Editing a nanobody against lipid A 3-O-deacylase

The target is an archaeal lipid A 3-O-deacylase, or possibly one domain of it.

Target sequence: MRKGNIYGKIPKKLPKELFNTIISGNKIKIERIVSKKHKSPKGYWYDQNENEFVMILKGNAELTFIVNKKFKKLKMRKGNYVNIPSHLKHRVDKTSKETVWLAIFY

Starting nanobody, numbered sequentially along the chain: QVQLQESGGGLVQAGGSLRLSCAASGSTFPIQEMGWYRQAPGKQRELVAVIVGGRLLYADSVKGRFTISRDNAKNTVYLQMDSLRPEDTAVYYCNAILENNLDVKYWGQGTQVTVSS

Structure prediction before any mutation:
């Protein structure tokens, strides 16, 4: 049995986003992400093989997606979630002083 | 405290393909990310592609042509480079960042990729 607290063990200073693997299985991966005003580098986009369900547990963020060759922005606050299909290009444009995310890859 | 060894560089004609490999050894902490940077003569080192958790991050200049992947068992990252262009000519460096010290980037010695017309 593994247990923990999603808000635990967060360093006061982070030079970049912290990605912690909670579960890594054959069909599912669960991560915690901690952002402290971090954002994606300009000109770089996430692309991934798996679908990603991501939810904000604390703070807020802004994501930008490329949908039908157009940029679509999504503002997210605590409790908001989005499912990101595989290969949907996206980036993080804004995060708050402390943003905690739960991400599930399937 | 992690050692990175690149391989797979070389000379290739435009339109061709190369596959780079980078093996990490000696790490005492989980590796948060691994990836590839490149540096052309007279230019700054730039990020090409990185794996962070389950996510792949690509520079716009290489999307659709380069694919980064990781061997789950071996702390080895690969860069498949297709449809190569002369502008891709650079020294390619493997990079890793450990979960316990996000300030420190570890680098390989680099591998030369040269794309001729």
């Amino acid at each position: 049995m593994r247990k923990g607290n999603i808000y635990g063990k967060i360093p006061k200073k982070l030079p970049k986003e912290l990605f912690n693997t909670i579960i890594s299985g054959n069909k599912i991966k669960i991560e915690r992400i901690v952002s402290k005003k971090h954002k994606s580098p300009k000109g770089y986009w996430y692309d991934q093989n798996e679908n990603e369900f991501v939810m904000i547990l604390k703070g807020n963020a802004e994501l930008t997606f490329i949908v039908n060759k157009k940029f679509k922005k999504l503002k997210m606050r605590k409790g908001n979630y989005v499912n990101i299909p595989s290969h949907l290009k996206h980036r993080v444009d804004k995060t708050s002083k402390e943003t905690v995310w739960l991400a599930i890859f399937y | 405290q992690v050692q990175l060894q690149e391989s797979g560089g070389g000379l290739v004609q435009a339109g061709g393909s190369l596959r780079l490999s980078c093996a990490a050894s000696g790490s005492t902490f989980p590796i948060q990310e691994m990836g590839w940077y490149r540096q052309a003569p007279g230019k700054q080192r730039e990020l090409v592609a990185v794996i962070v958790g389950g996510r792949l991050l690509y520079a716009d200049s290489v999307k659709g042509r380069f694919t980064i992947s990781r061997d789950n068992a071996k702390n080895t990252v690969y860069l498949q480079m297709d449809s190569l262009r002369p502008e891709d000519t650079a020294v390619y460096y493997c990079n890793a960042i450990l979960e316990n010290n996000l300030d420190v980037k570890y680098w390989g010695q680099g591998t030369q990729v040269t794309v001729s017309s």

Every structure and binding outcome here is a computed prediction, and none has been measured.

1. The first mutant changes Val52 to Gln in the binder's CDR2, where the valine rests against the target's Phe19. The edit is predicted to be neutral, so the starting nanobody remains the parent sequence. Gln52 still meets Phe19, while the binder's Leu56 loses touch with the target's Gln48. Glutamine's methylene groups can probably stand in for valine against the ring.

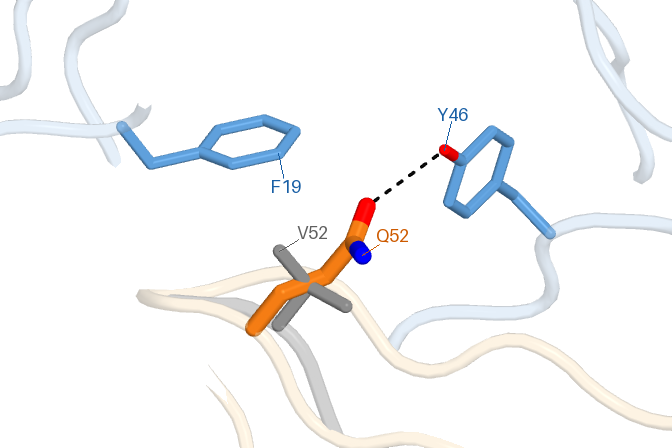
Val52 to Gln near the target's Phe19 and Tyr46, with the old side chain in gray, the new one in orange and target residues in blue. These views use one predicted model apiece and draw its polar contacts as dashes; the description keeps to bonds found in a majority of the models.

2. Next comes Leu57 to Thr, also in CDR2. The leucine lies against an aromatic stretch of the target, Tyr44, Trp45 and Tyr46. Predicted affinity is lower, and the edit is dropped. The mutant cannot be placed reliably on the target, so its contacts are unknown. Threonine is shorter and more polar than leucine and plausibly covers these aromatic residues poorly.

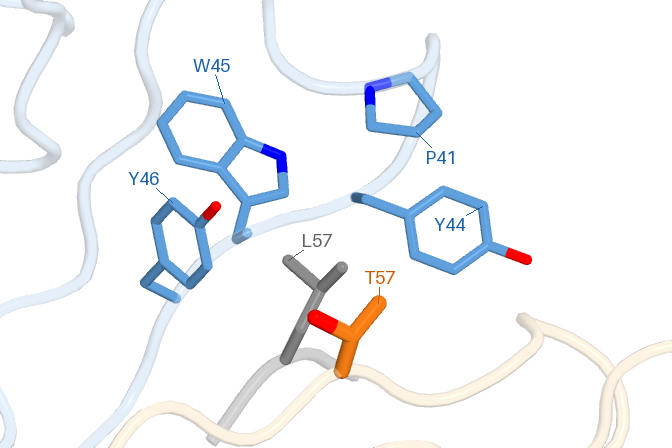
Leu57 to Thr beside the target's Pro41, Tyr44, Trp45 and Tyr46.

3. This mutant changes Gly54 to Lys in CDR2, where the glycine's backbone hydrogen-bonds to the target's Glu31. The modelled interaction gets much stronger, and the mutant becomes the parent sequence. In place of that bond, Lys54 forms a salt bridge with the target's Glu50 and lies along Lys29 and Phe105. The binder's Arg55 picks up the target's Gln48, while its Gln32, Leu56 and Glu99 lose contact with Leu18, Gln48 and Asn20, respectively. Lysine probably outweighs these losses by offering both a hydrocarbon stem for the aromatic ring and a positive tip for the glutamate.

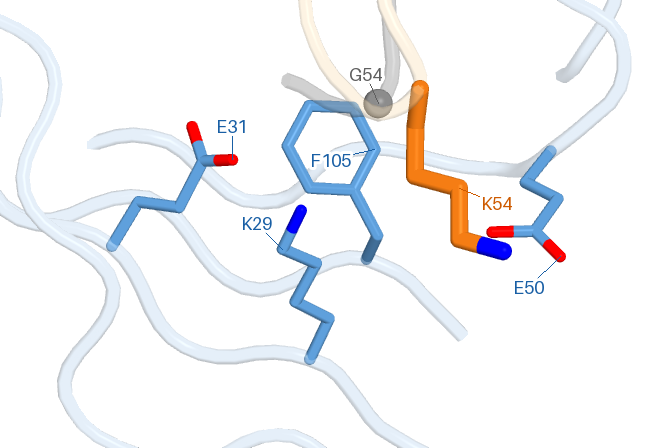
Gly54 to Lys among the target's Lys29, Glu31, Glu50 and Phe105.

4. In CDR1, the edit is Gln32 to Asn, at a residue that leans on the target's Phe19. Predicted affinity is essentially unchanged, and the parent sequence stays. The shorter Asn32 only grazes Phe19, and the binder's Leu102 slips off the target's Leu18. Neither contact seems to contribute much in this setting.

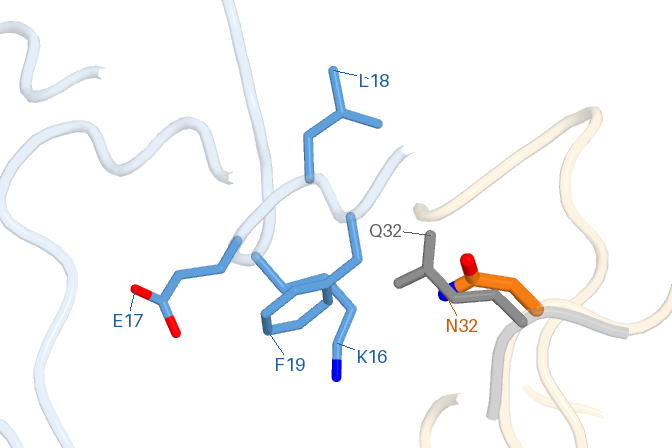
Gln32 to Asn alongside the target's Lys16, Glu17, Leu18 and Phe19.

5. Here Ala59 to Asn in CDR2 is paired with Leu102 to Ile in CDR3. The alanine touches the target's Tyr44, and the leucine touches Pro15, Lys16 and Leu18. The mutant is predicted to bind far more weakly and is set aside. Asn59 stays against Tyr44 and adds a hydrogen bond to it, Ile102 keeps Pro15 and Lys16 but misses Leu18, and the binder's Arg55 leaves the target's Gln48. This mutant alone cannot apportion the loss, but it shows that a new hydrogen bond need not mean a better design.

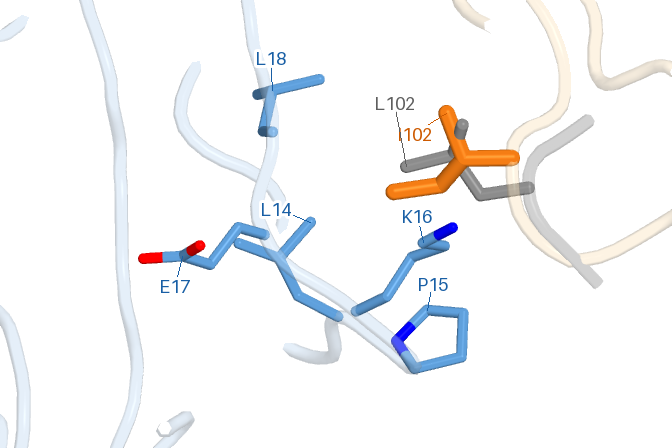
Leu102 to Ile next to the target's stretch from Leu14 to Leu18.

6. The next mutant combines Gln32 to Phe with Leu56 to Asn. Gln32 contacts the target's Phe19, and Leu56, in CDR2, makes a backbone-to-backbone hydrogen bond with Asp47. The predicted effect is strongly negative, so neither edit is kept. Both contacts survive, as expected for a backbone bond that uses no side-chain atoms, but the binder's Leu102 loses the target's Lys16 and Leu18. The contacts at the edited sites do not explain the drop.

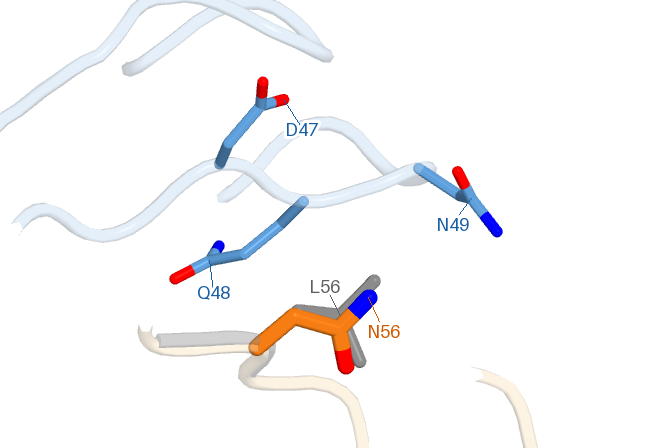
Leu56 to Asn by the target's Asp47, Gln48 and Asn49.

7. Val52 to Arg replaces the small hydrophobic residue facing the target's Phe19 with a long, charged one. The modelled interaction is about as strong as before, and valine stays. Arg52 contacts Phe19 and finds no salt bridge. Like glutamine, it probably offers the ring a flexible stem while its polar end does little.

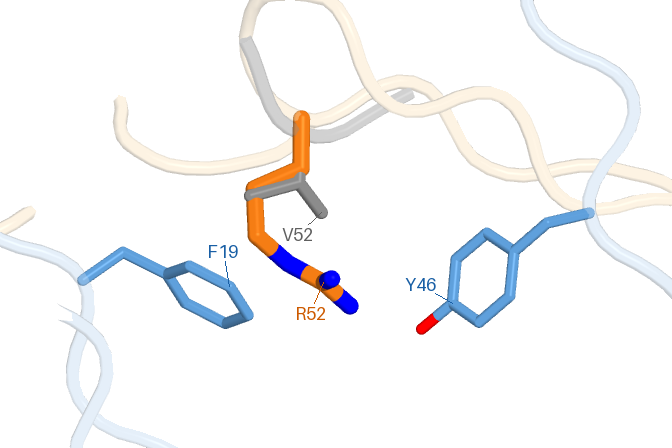
Val52 to Arg with the target's Phe19 and Tyr46.

8. Val52 to Tyr now accompanies Leu57 to Thr, altering the residue on the target's Phe19 and the one on Tyr44, Trp45 and Tyr46. Predicted affinity is much lower, and the pair is discarded. No trustworthy binding arrangement emerges. Thr57 was already unfavorable alone in the starting nanobody, and the larger drop here suggests, without proving, that the bulky Tyr52 adds a penalty.

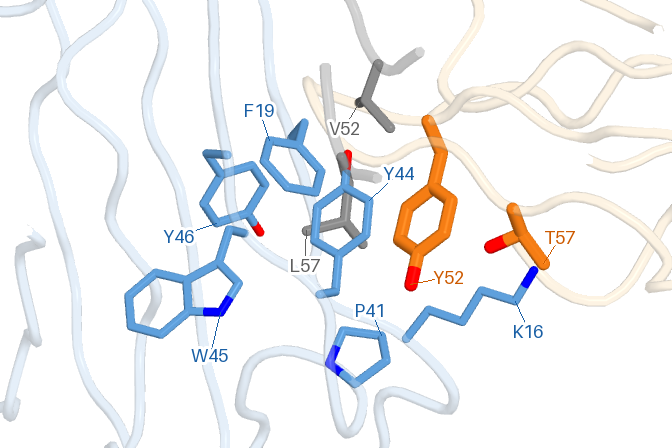
Val52 to Tyr and Leu57 to Thr, with the target's Lys16, Phe19, Pro41 and Tyr44 through Tyr46.

9. In CDR3, the edit Asp103 to Tyr affects a residue that touches the target's Pro15. It is predicted to be neutral and is not carried forward. Tyr103 also touches Pro15 and gains no other partner. Since an acid and an aromatic ring fare alike, this position probably asks little of its side chain.

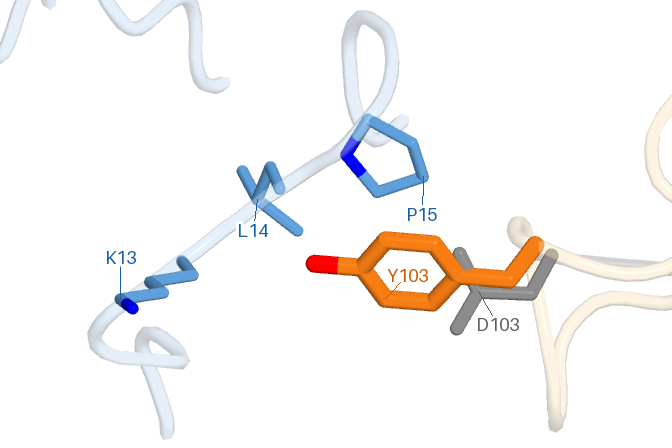
Asp103 to Tyr near the target's Lys13, Leu14 and Pro15.

10. Leu102 to Ile is now made alone, at the residue that meets the target's Pro15, Lys16 and Leu18. The modelled interaction gets weaker, so leucine is retained. Ile102 again misses Leu18, although that contact also vanished at no apparent cost in mutant 4. Isoleucine branches closer to the backbone, and this shape may simply fit less well. The drop is smaller than in mutant 5, which suggests that Asn59 added to the loss there.

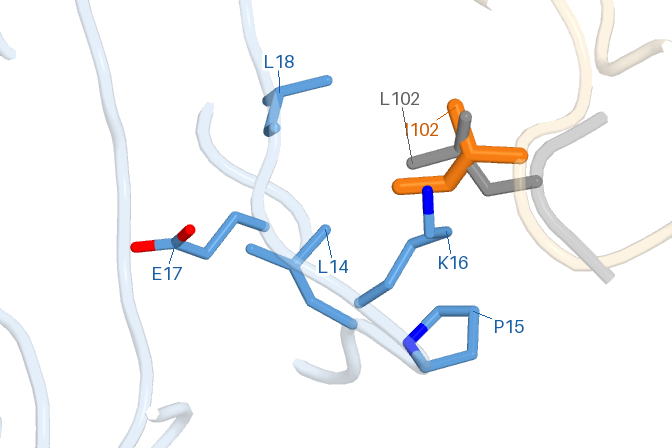
Leu102 to Ile with the target's Leu14, Pro15, Lys16, Glu17 and Leu18.

11. This mutant joins Lys54 to Leu with Leu102 to Asn. The lysine bridges to the target's Glu50 and touches Lys29 and Phe105, while the leucine covers Pro15, Lys16 and Leu18. The pair is predicted to be highly deleterious, and the parent sequence stands. Leu54 keeps the same neighbors but cannot form the salt bridge, and Asn102 holds no lasting contact with the target. Losing the charge pair and losing the hydrophobic contact are both plausible causes, and they cannot be separated here.

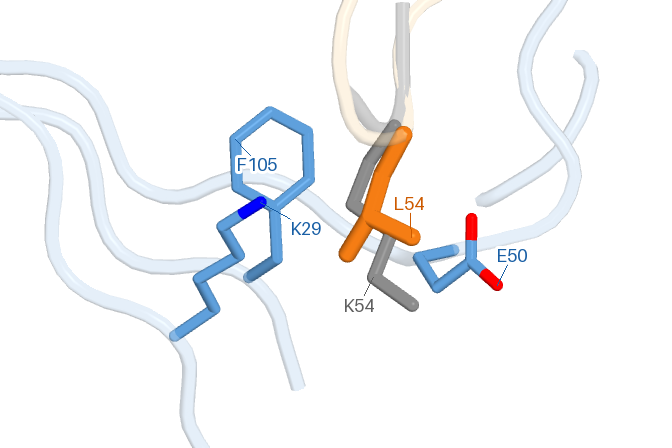
Lys54 to Leu amid the target's Lys29, Glu50 and Phe105.

12. Gln32 to Phe returns, this time with Leu57 to Glu. The old residues touch the target's Phe19 and its Tyr44 to Tyr46 stretch, respectively. The modelled interaction gets far weaker, and both edits are dropped. The prediction fails to settle on a dependable complex. Phe32 still allowed one in mutant 6, so suspicion falls on Glu57, which would put a negative charge against aromatic residues, though Phe32 may contribute.

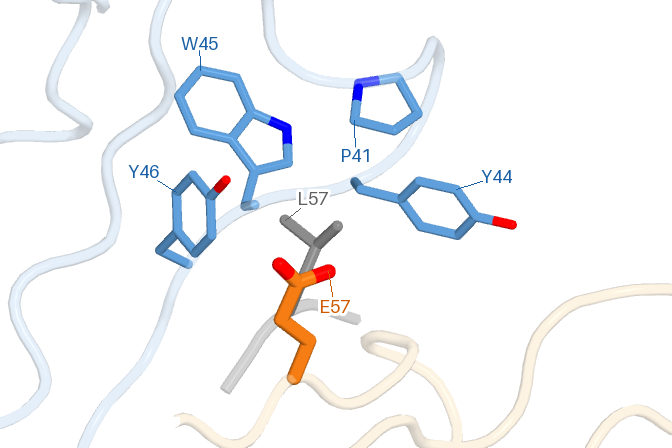
Leu57 to Glu facing the target's Pro41, Tyr44, Trp45 and Tyr46.

13. Val52 to Gln is tried again at the contact with the target's Phe19, now with Lys54 in the binder. The predicted effect is positive, and this mutant becomes the parent sequence. Gln52 keeps the Phe19 contact, while the binder's Gln32 eases away from Phe19 and its Leu102 from Leu18. These contacts do not account for the gain. The same edit was neutral in mutant 1, so its value may depend on how Lys54 seats the loop.

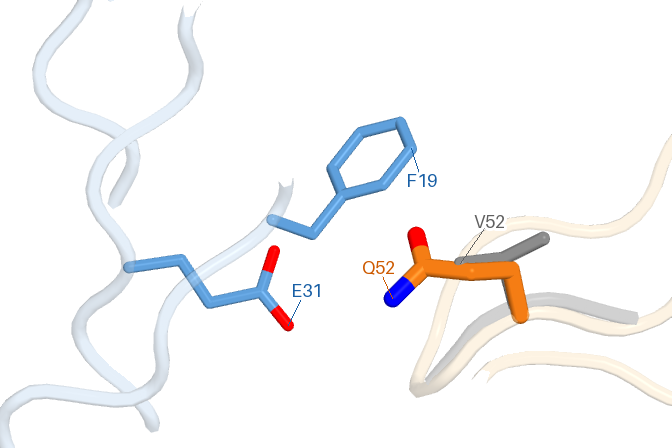
Val52 to Gln near the target's Phe19 and Glu31.

14. Gln32 to Asn is combined with Leu56 to Lys. Gln32 now just brushes the target's Glu17 and Phe19, while Leu56 has its backbone bond to Asp47 and, in this parent, touches Gln48. The mutant is predicted to bind much more weakly and is not kept. Asn32 is as loosely engaged as glutamine, and Lys56 holds the backbone bond but loses Gln48. Elsewhere, the binder's Arg55 also leaves Gln48, and its Glu33 settles against the target's Lys16 as Leu102 moves off it. Asn32 was neutral in an earlier parent, so Lys56 is the likelier cause.

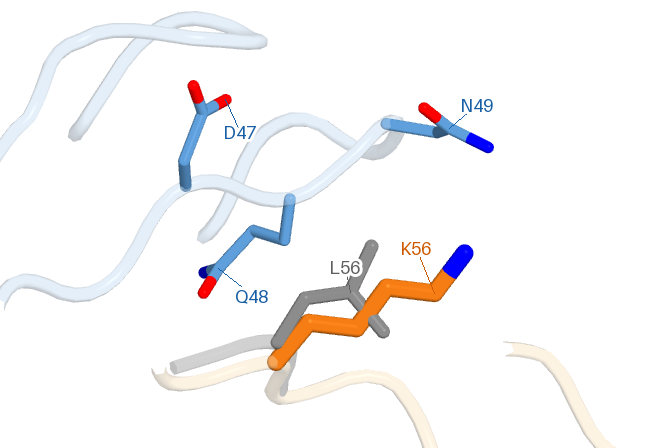
Leu56 to Lys beside the target's Asp47, Gln48 and Asn49.

15. The single edit Gln52 to Tyr puts an aromatic ring where glutamine meets the target's Phe19. Predicted affinity is far lower, so glutamine stays. Yet Tyr52 touches both Phe19 and the target's Tyr46, hydrogen-bonds to the latter, and the binder's Leu102 regains Leu18. The added contacts do not explain the result. Since valine, glutamine and arginine are all tolerated, a rigid ring may strain the fit, which would also agree with mutant 8.

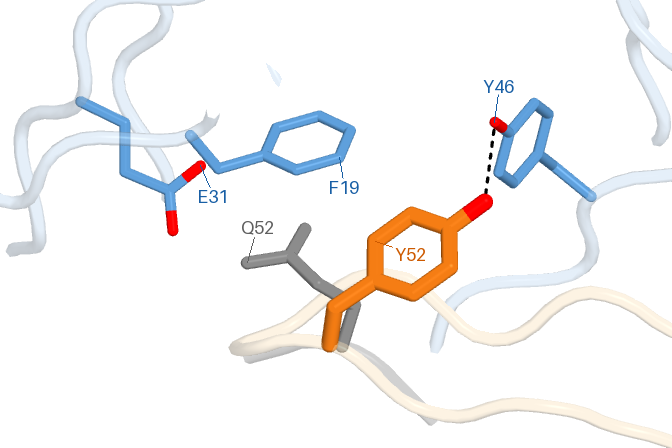
Gln52 to Tyr among the target's Phe19, Glu31 and Tyr46.

16. This mutant pairs Gln32 to Tyr with Leu57 to Met. The glutamine is in faint contact with the target's Glu17 and Phe19, and the leucine lies on Tyr44, Trp45 and Tyr46. The mutant is predicted to bind more tightly and becomes the parent sequence. Tyr32 rests against Phe19 and hydrogen-bonds to the backbone of Glu17 and Phe19, which a phenylalanine side chain cannot do. Met57 keeps the aromatic contacts and extends to the target's Pro41, while the binder's Arg55 loses Gln48. Tyrosine's hydroxyl and methionine's nonpolar reach could each help, but neither edit is tested alone.

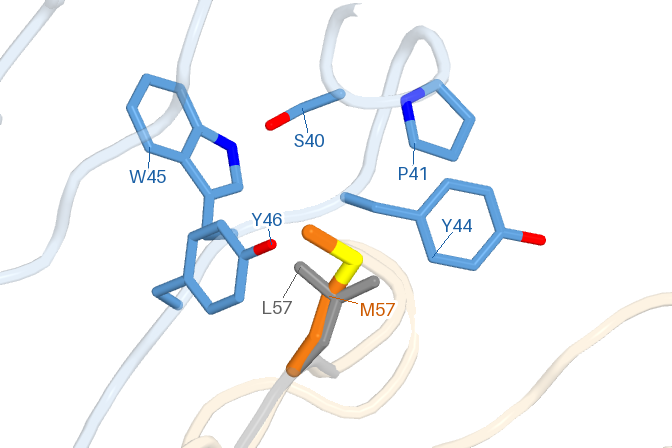
Leu57 to Met with the target's Ser40, Pro41, Tyr44, Trp45 and Tyr46.

Mutant 16 is the best design overall and is predicted, with a confidently modelled interface, to bind much more tightly than the starting nanobody. It carries Gln32 to Tyr, Val52 to Gln, Gly54 to Lys and Leu57 to Met.

Final sequence: QVQLQESGGGLVQAGGSLRLSCAASGSTFPIYEMGWYRQAPGKQRELVAVIQGKRLMYADSVKGRFTISRDNAKNTVYLQMDSLRPEDTAVYYCNAILENNLDVKYWGQGTQVTVSS

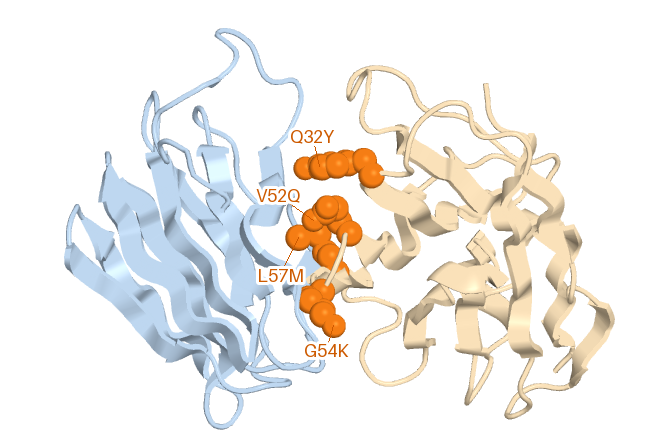
The whole final complex, with the target in pale blue, the binder in pale orange and side chains that differ from the start as orange spheres.

The predictions favor a binder that works mainly through CDR2. They call for a long, positive side chain at position 54, where lysine reaches the target's Glu50 and Phe105, and a nonpolar one such as leucine or methionine at 57, over Tyr44 to Tyr46. Beside these, the binder's Arg55 forms salt bridges with the target's Glu31 and Glu52, and the backbones of its Leu47, Leu56, Tyr58 and Asp60 hydrogen-bond along the target's Gly43 to Asp47. Apart from the side chain of Leu56, these residues are never edited, so their importance is inferred from structure alone.

Around the target's Lys16 and Phe19, the predictions favor glutamine at binder position 52, leucine at 102 and, with the credit shared with Met57, tyrosine at 32. The binder's untested Glu33 pairs with Lys16, and position 103 appears tolerant. They argue against tyrosine at 52, threonine at 57 and isoleucine at 102. On the less certain evidence of paired edits, they also discourage glutamate at 57, leucine at 54, asparagine at 59 or 102, and asparagine or lysine in place of Leu56.